# Mutants of a minibinder against a DUF305 domain-containing protein

Target, a DUF305 domain-containing protein from Alphaproteobacteria: MKPFALILGALALTACGGQPPATSYQTDGAPDPHGDAMHAAPNDTEATRAYKQSMTAMMTDAPPFTGDADVDFMQQMRVHHVAAVAMARAELAHGKDAEVRKLAQTVIEAQQQEIAQIDRWLRAKGR

Starting binder: SREANRLMAMAIRATDDEPRFMRLVDRLLRLLSEDEELIDTFRRRARELIRAANNNPDPDVRQAVYDQAMALLEFFALYTGGAAAQ

A model of the two together, with the target as the first chain:
Amino acid sequence: MKPFALILGALALTACGGQPPATSYQTDGAPDPHGDAMHAAPNDTEATRAYKQSMTAMMTDAPPFTGDADVDFMQQMRVHHVAAVAMARAELAHGKDAEVRKLAQTVIEAQQQEIAQIDRWLRAKGR
Amino acid sequence: SREANRLMAMAIRATDDEPRFMRLVDRLLRLLSEDEELIDTFRRRARELIRAANNNPDPDVRQAVYDQAMALLEFFALYTGGAAAQ
């Protein structure tokens, strides 16, 4: 259980925002957007750098698990929402496709409202 | 790298000893990066996680938070994996 849970947890956290594989860039012809997204590279575009930074923030800002399913859901979802808003802002800054840009705007509006809801709930619980 | 893997394995065995764990974490982070701001960010989070784990009386929650801390370090190694070798 523990070794599987550790491996799964690392892969899950790495996968949630576009995770890297162990050998992401050396895997020619087999694109792994999660692996490439995780490695900082000098030739990254501004958009790719912004996406990688949002994924990094999910790892560095995730609060410790408490064992309370409601608290853990609200705390971890907040981190994911903040990262999603950051990615959507990067799309609006660098993306050109109107449908994708419209989705990005919708993500920002909805998820900022949910962040506010999460923050109110956490404050009411003394968190 | 073999040294990074060795430091990770040592850190896994030191999670209940915060001073030793943090010394190993610092060595690992500095082995893999010269970016002081990135190092400080990951060091700070690792310390917060290990303190939270060691202050939690529930052994299952402690282990889950230890796993969180190790996942953070594994992510750092992957994030910087090519840069330190260059």

All structures and binding effects below came from computation, not measurement.

Mutant 1. The predicted effect of L78K was stronger binding than with the starting binder, the initial reference. L78, on binder helix 4, had only grazed target H39, and K78 made no steady contact. The binder shifted on the target, but the contacts did not explain the gain. This mutant became the reference.

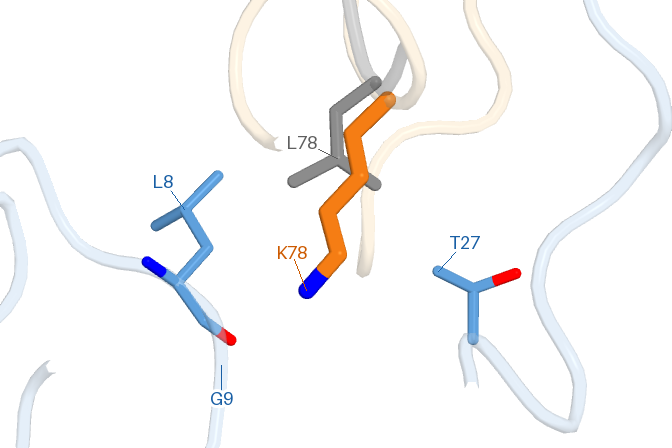
L78K with target L8, G9 and T27, showing the old side chain in gray, the new one in orange and target residues in blue. Dashes in these pictures mark polar contacts in a single prediction; the description keeps to bonds found in a majority of the models.

Mutant 2. The binder bearing D60E was predicted to stick to the target about as well as the reference. Neither acidic side chain at this helix 4 position had a lasting target partner, so the extra length presumably had nothing to reach. D60 stayed.

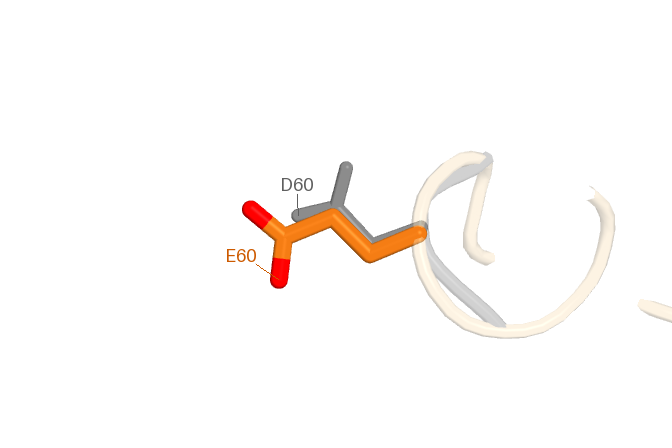
D60E, with no target residue near enough to draw.

Mutant 3. Y79M was likely a wash. On helix 4, Y79 had rested against target M38 and shared a backbone-to-backbone hydrogen bond with it. M79 kept the packing without the bond, suggesting that neither the ring nor that bond was essential. The mutation was dropped.

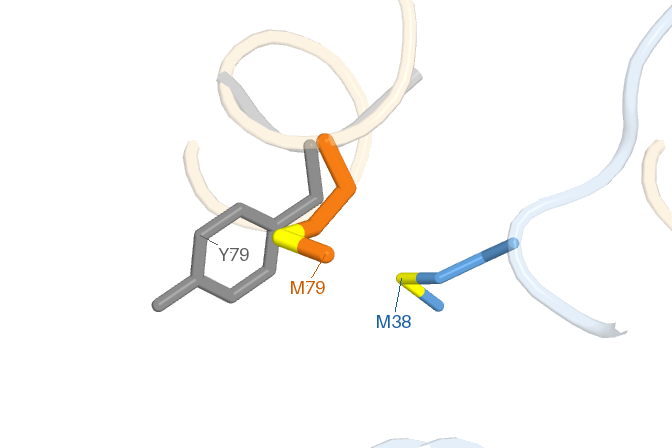
Y79M with target M38.

Mutant 4. R45N was expected to weaken binding severely. R45, on helix 3, had lain against target T60 and D61 and hydrogen-bonded to the T60 backbone. With N45, the binder could not be placed reliably. Asparagine was probably too short to reach that backbone, and it offered no positive charge to the acidic D61. R45 was retained.

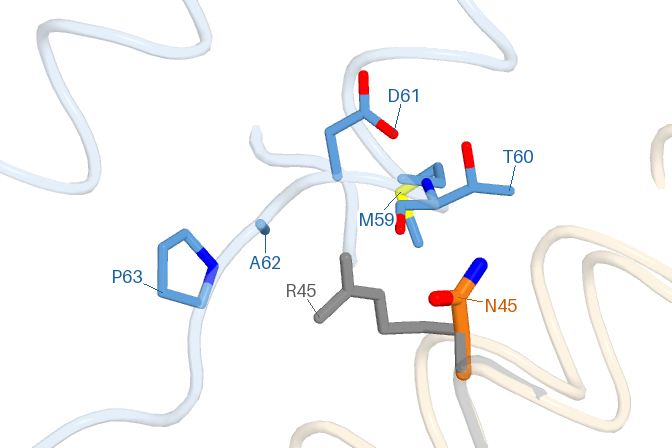
R45N overlaid on the reference pose, with target M59 through P63.

Mutant 5. With F75Y, the modelled hold of the binder on the target tightened. F75, on helix 4, had sat against target M38, T56 and M59. In a shifted pose, Y75 still touched T56 and M59 and added hydrogen bonds to the side chain and backbone of T56. The hydroxyl plausibly supplied a polar anchor while the ring went on covering the methionine. F75Y joined L78K in the reference.

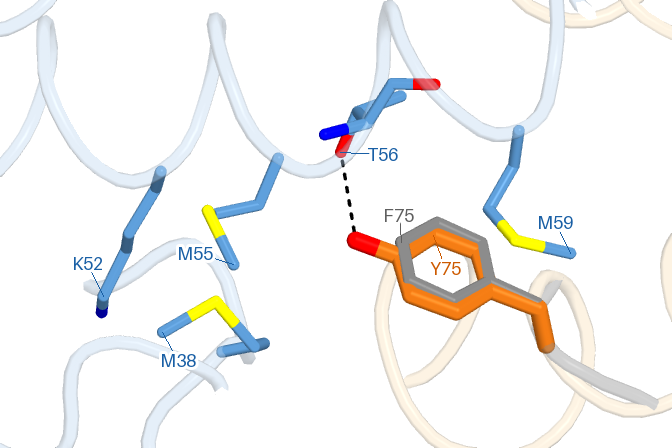
F75Y with target M38, K52, M55, T56 and M59.

Mutant 6. The predicted effect of R45A was much weaker binding. R45 had contacted target T60 and D61 and hydrogen-bonded to both backbones. A methyl group could supply neither those bonds nor a charge, which may be why no dependable binding mode emerged. The mutation was discarded.

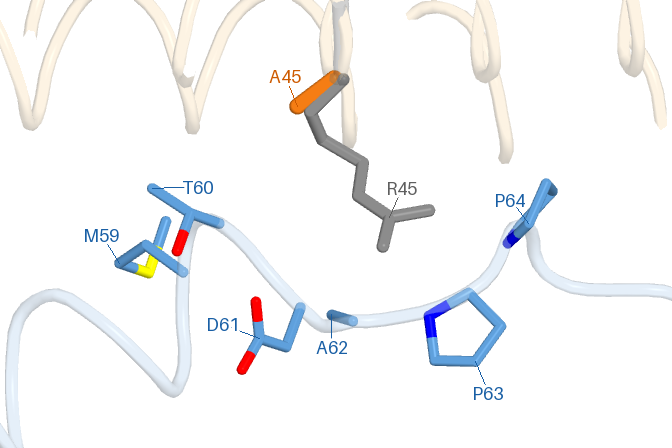
R45A overlaid on the reference pose, with target M59 through P64.

Mutant 7. The binder bearing R45K was predicted to stick better than the reference. Like arginine, lysine lay along target T60 and D61, but the binder moved and the backbone hydrogen bonds went to target T60 and A62 instead of T60 and D61. Lysine preserved a long, positive side chain, and its compact tip may have fitted the carbonyls at the end of this target helix better. R45K was carried forward.

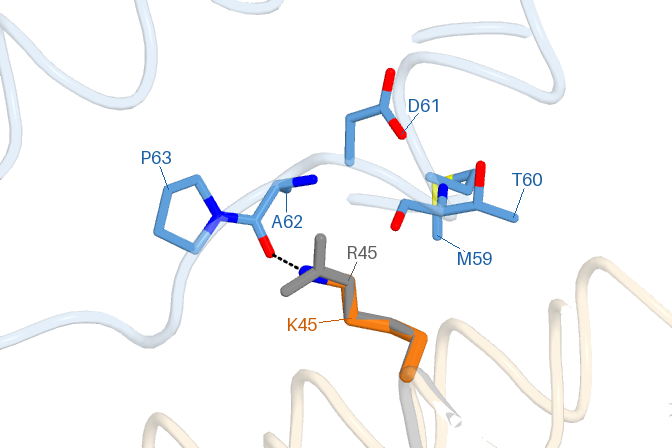
R45K with target M59, T60, D61, A62 and P63.

Mutant 8. N5Q was likely neither an improvement nor a setback. Position 5, on helix 1, had no persistent target contact before or after the amide side chain was lengthened. The reference kept N5.

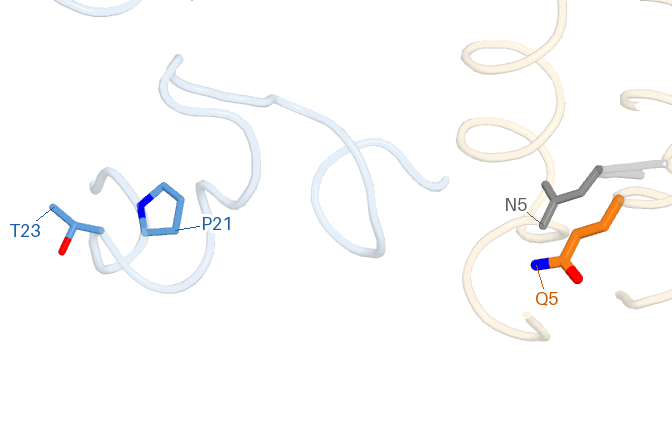
N5Q with target P21 and T23.

Mutant 9. E74K was expected to leave binding about as it was. E74, on helix 4, had just brushed target P21, and K74 found no steady partner. The charge apparently mattered little at this fringe of the interface, and the mutation was not kept.

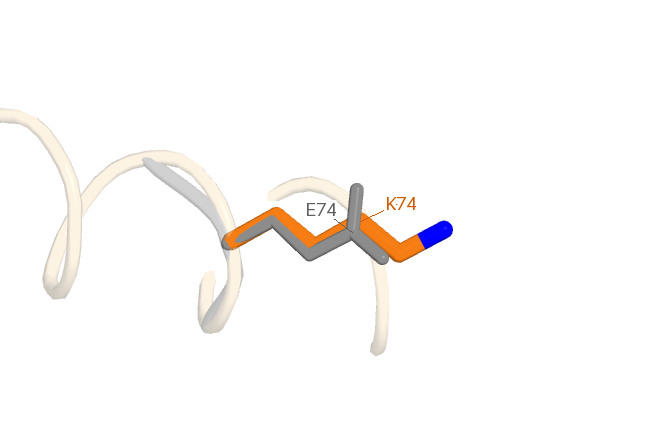
E74K, with no target residue within drawing range.

Mutant 10. With G82V, the computed hold on the target was essentially unchanged. G82, on helix 4, had made no stable contact, whereas valine reached target H39. As the pose shifted, binder Y79 gained packing against target M38 but lost its backbone hydrogen bond to target A40. These changes may have cancelled out. G82 stayed.

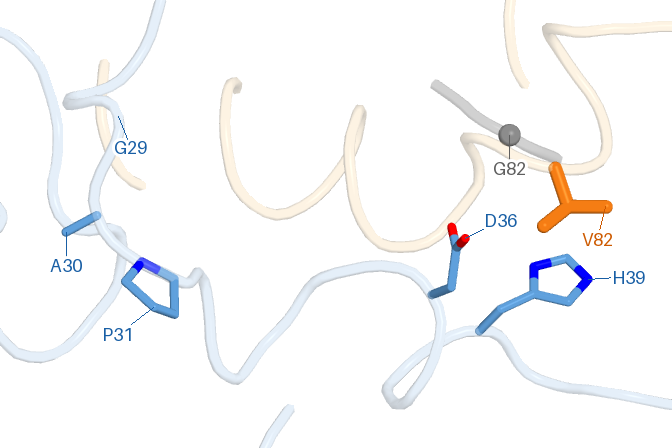
G82V with target G29, A30, P31, D36 and H39.

Mutant 11. Y79E was predicted to make binding neither stronger nor weaker. Y79 had touched target A40 and bonded to it backbone to backbone. E79 instead leaned on target M38, as did binder L38, F42 and F76 in the altered pose. That packing possibly offset the loss at A40. The reference was unchanged.

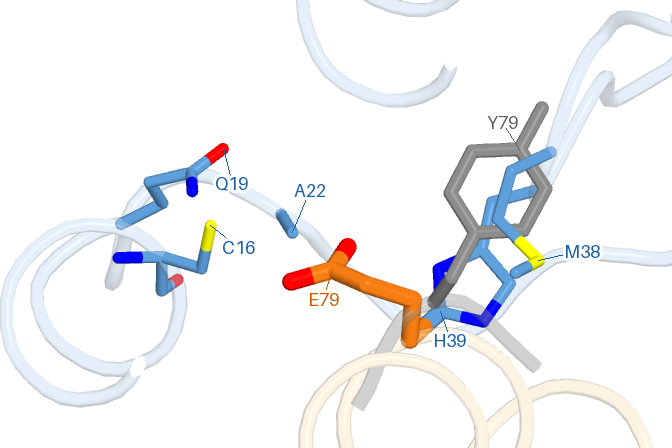
Y79E with target C16, Q19, A22, M38 and H39.

Mutant 12. The binder bearing E74D was predicted to stick about as well as the reference. The shorter acid gave up a glancing contact with target P21, again suggesting that this contact contributed little. E74 was retained.

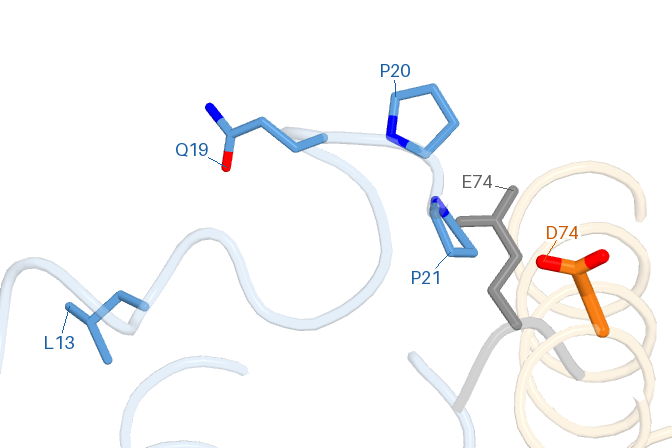
E74D with target L13, Q19, P20 and P21.

Mutant 13. Y79L was likely a wash. Leucine traded the packing and backbone bond at target A40 for contact with target M38. Since methionine, glutamate and leucine had each roughly matched tyrosine, position 79 seemed to demand no particular chemistry. Y79 stayed.

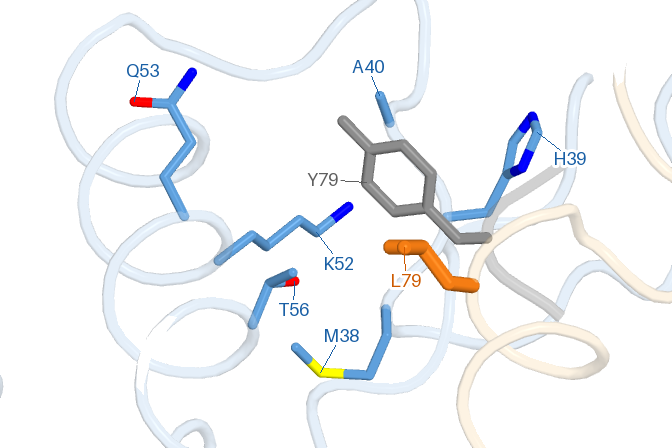
Y79L with target M38, H39, A40, K52, Q53 and T56.

Mutant 14. F42N was expected to weaken binding greatly. F42, on helix 3, had covered target T56 and T60, which sit one helical turn apart. The mutant had no trustworthy pose. A small polar amide presumably could not replace a broad nonpolar ring across the two threonines. F42 was kept.

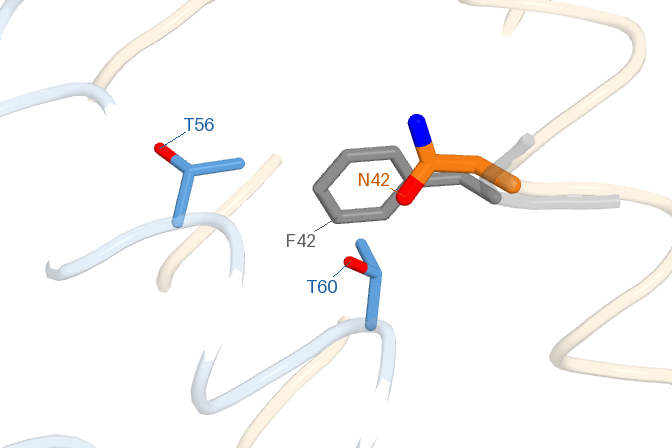
F42N overlaid on the reference pose, with target T56 and T60.

Mutant 15. With K78N, the predicted hold on the target stayed about the same. K78 had skimmed target H39 in the reference, and N78 only skimmed target M38 and H39. The earlier gain from L78K may therefore have owed more to replacing leucine with a polar residue than to adding charge. K78 remained.

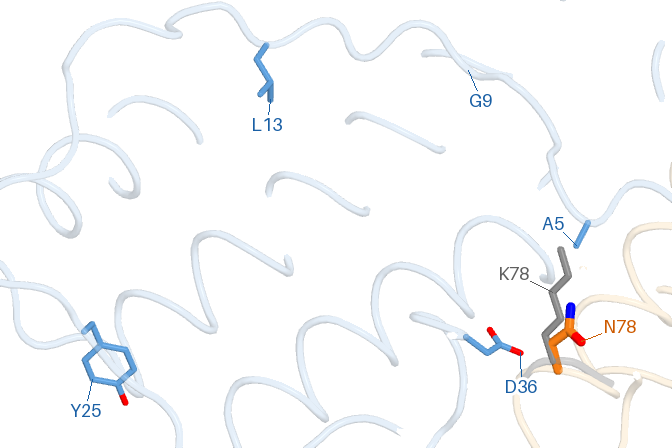
K78N with target A5, G9, L13, Y25 and D36.

Mutant 16. The expected effect of A84G was that binding got neither stronger nor weaker. In the loop at the binder's C-terminus, neither alanine nor glycine engaged the target consistently. The mutation was set aside.

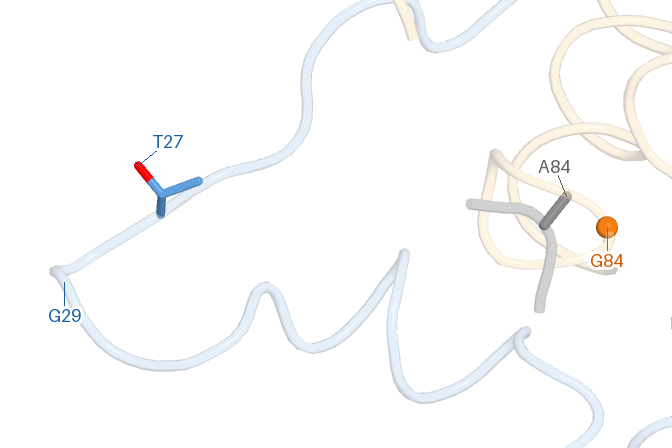
A84G with target T27 and G29.

Mutant 17. The binder bearing D67E was computed to stick roughly as well as the reference. D67, on helix 4, had lacked a steady partner, while the longer glutamate met target P3 in a shifted pose. That contact lay outside the main site and apparently added little. D67 stayed.

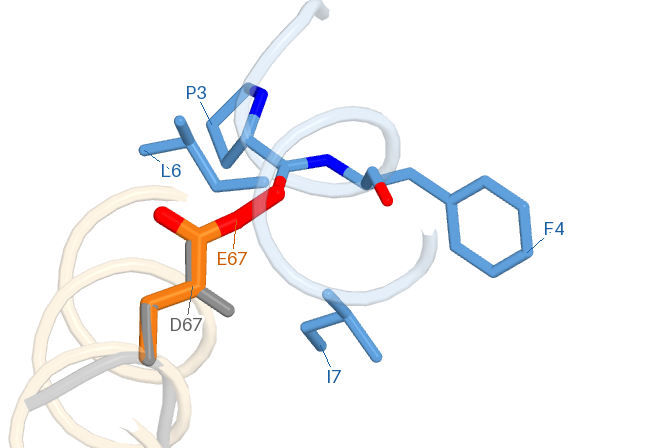
D67E with target P3, F4, L6 and I7.

Mutant 18. K45E was likely a major setback. K45 had hydrogen-bonded to the backbone of target T60 and A62 and rested on T60 and D61, whereas the mutant could not be positioned with confidence. A carboxylate cannot donate those bonds and was probably repelled by the carbonyls and by D61. K45 was retained.

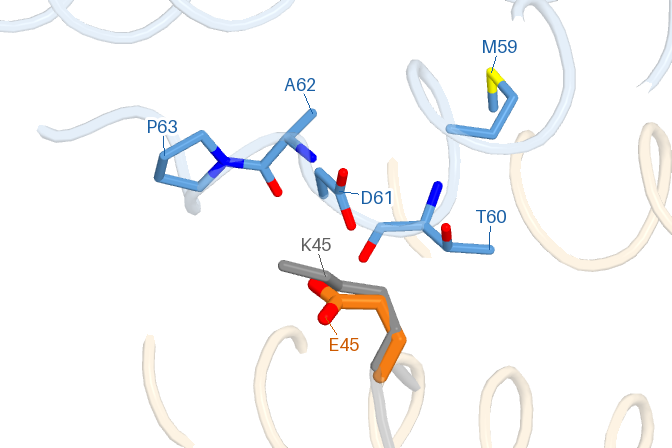
K45E overlaid on the reference pose, with target M59 through P63.

Mutant 19. A84S was expected to leave binding much as it was. Like alanine, serine in this terminal loop formed no lasting target contact, so its hydroxyl seemed to go unused at the interface. The mutation was not adopted.

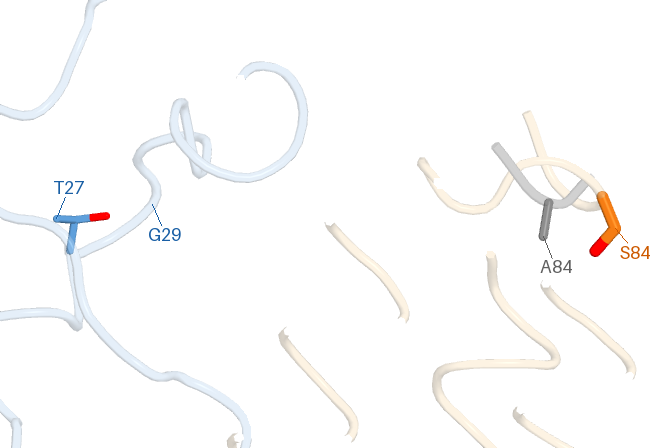
A84S with target T27 and G29.

The best design overall was L78K+F75Y+R45K, which had a confidently modelled interface and was predicted to bind far better than the starting binder.

Final binder: SREANRLMAMAIRATDDEPRFMRLVDRLLRLLSEDEELIDTFRRKARELIRAANNNPDPDVRQAVYDQAMALLEYFAKYTGGAAAQ

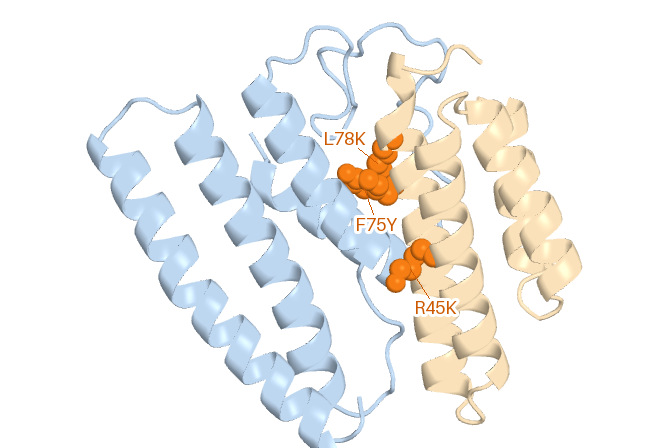
The whole final complex, with the target in pale blue, the binder in pale orange and the side chains changed by L78K+F75Y+R45K as orange spheres.

The predictions favored a binder that laid helices 3 and 4 against the target from T56 to T66, where a helix runs into a loop. Binder position 45 called for a long, positive hydrogen-bond donor, lysine ahead of arginine, facing the backbone around target T60. Position 42 favored a large nonpolar ring across target T56 and T60. Position 75 did better with tyrosine, which both covered target M59 and bonded to target T56. At position 78, a polar residue appeared preferable to leucine, for reasons the contacts left unclear.

Along the target loop, binder Q68 hydrogen-bonded to the backbone of P63 and F65, while binder E48, L49, A52, V61 and V65 covered target P64 through T66. These binder positions were not mutated, so their preferences remained untested. The mutations tried at binder positions 5, 60, 67, 74, 79, 82 and 84 made little predicted difference. The choices to avoid, according to the predictions, were a short or acidic side chain at binder position 45 and a small polar one in place of binder F42.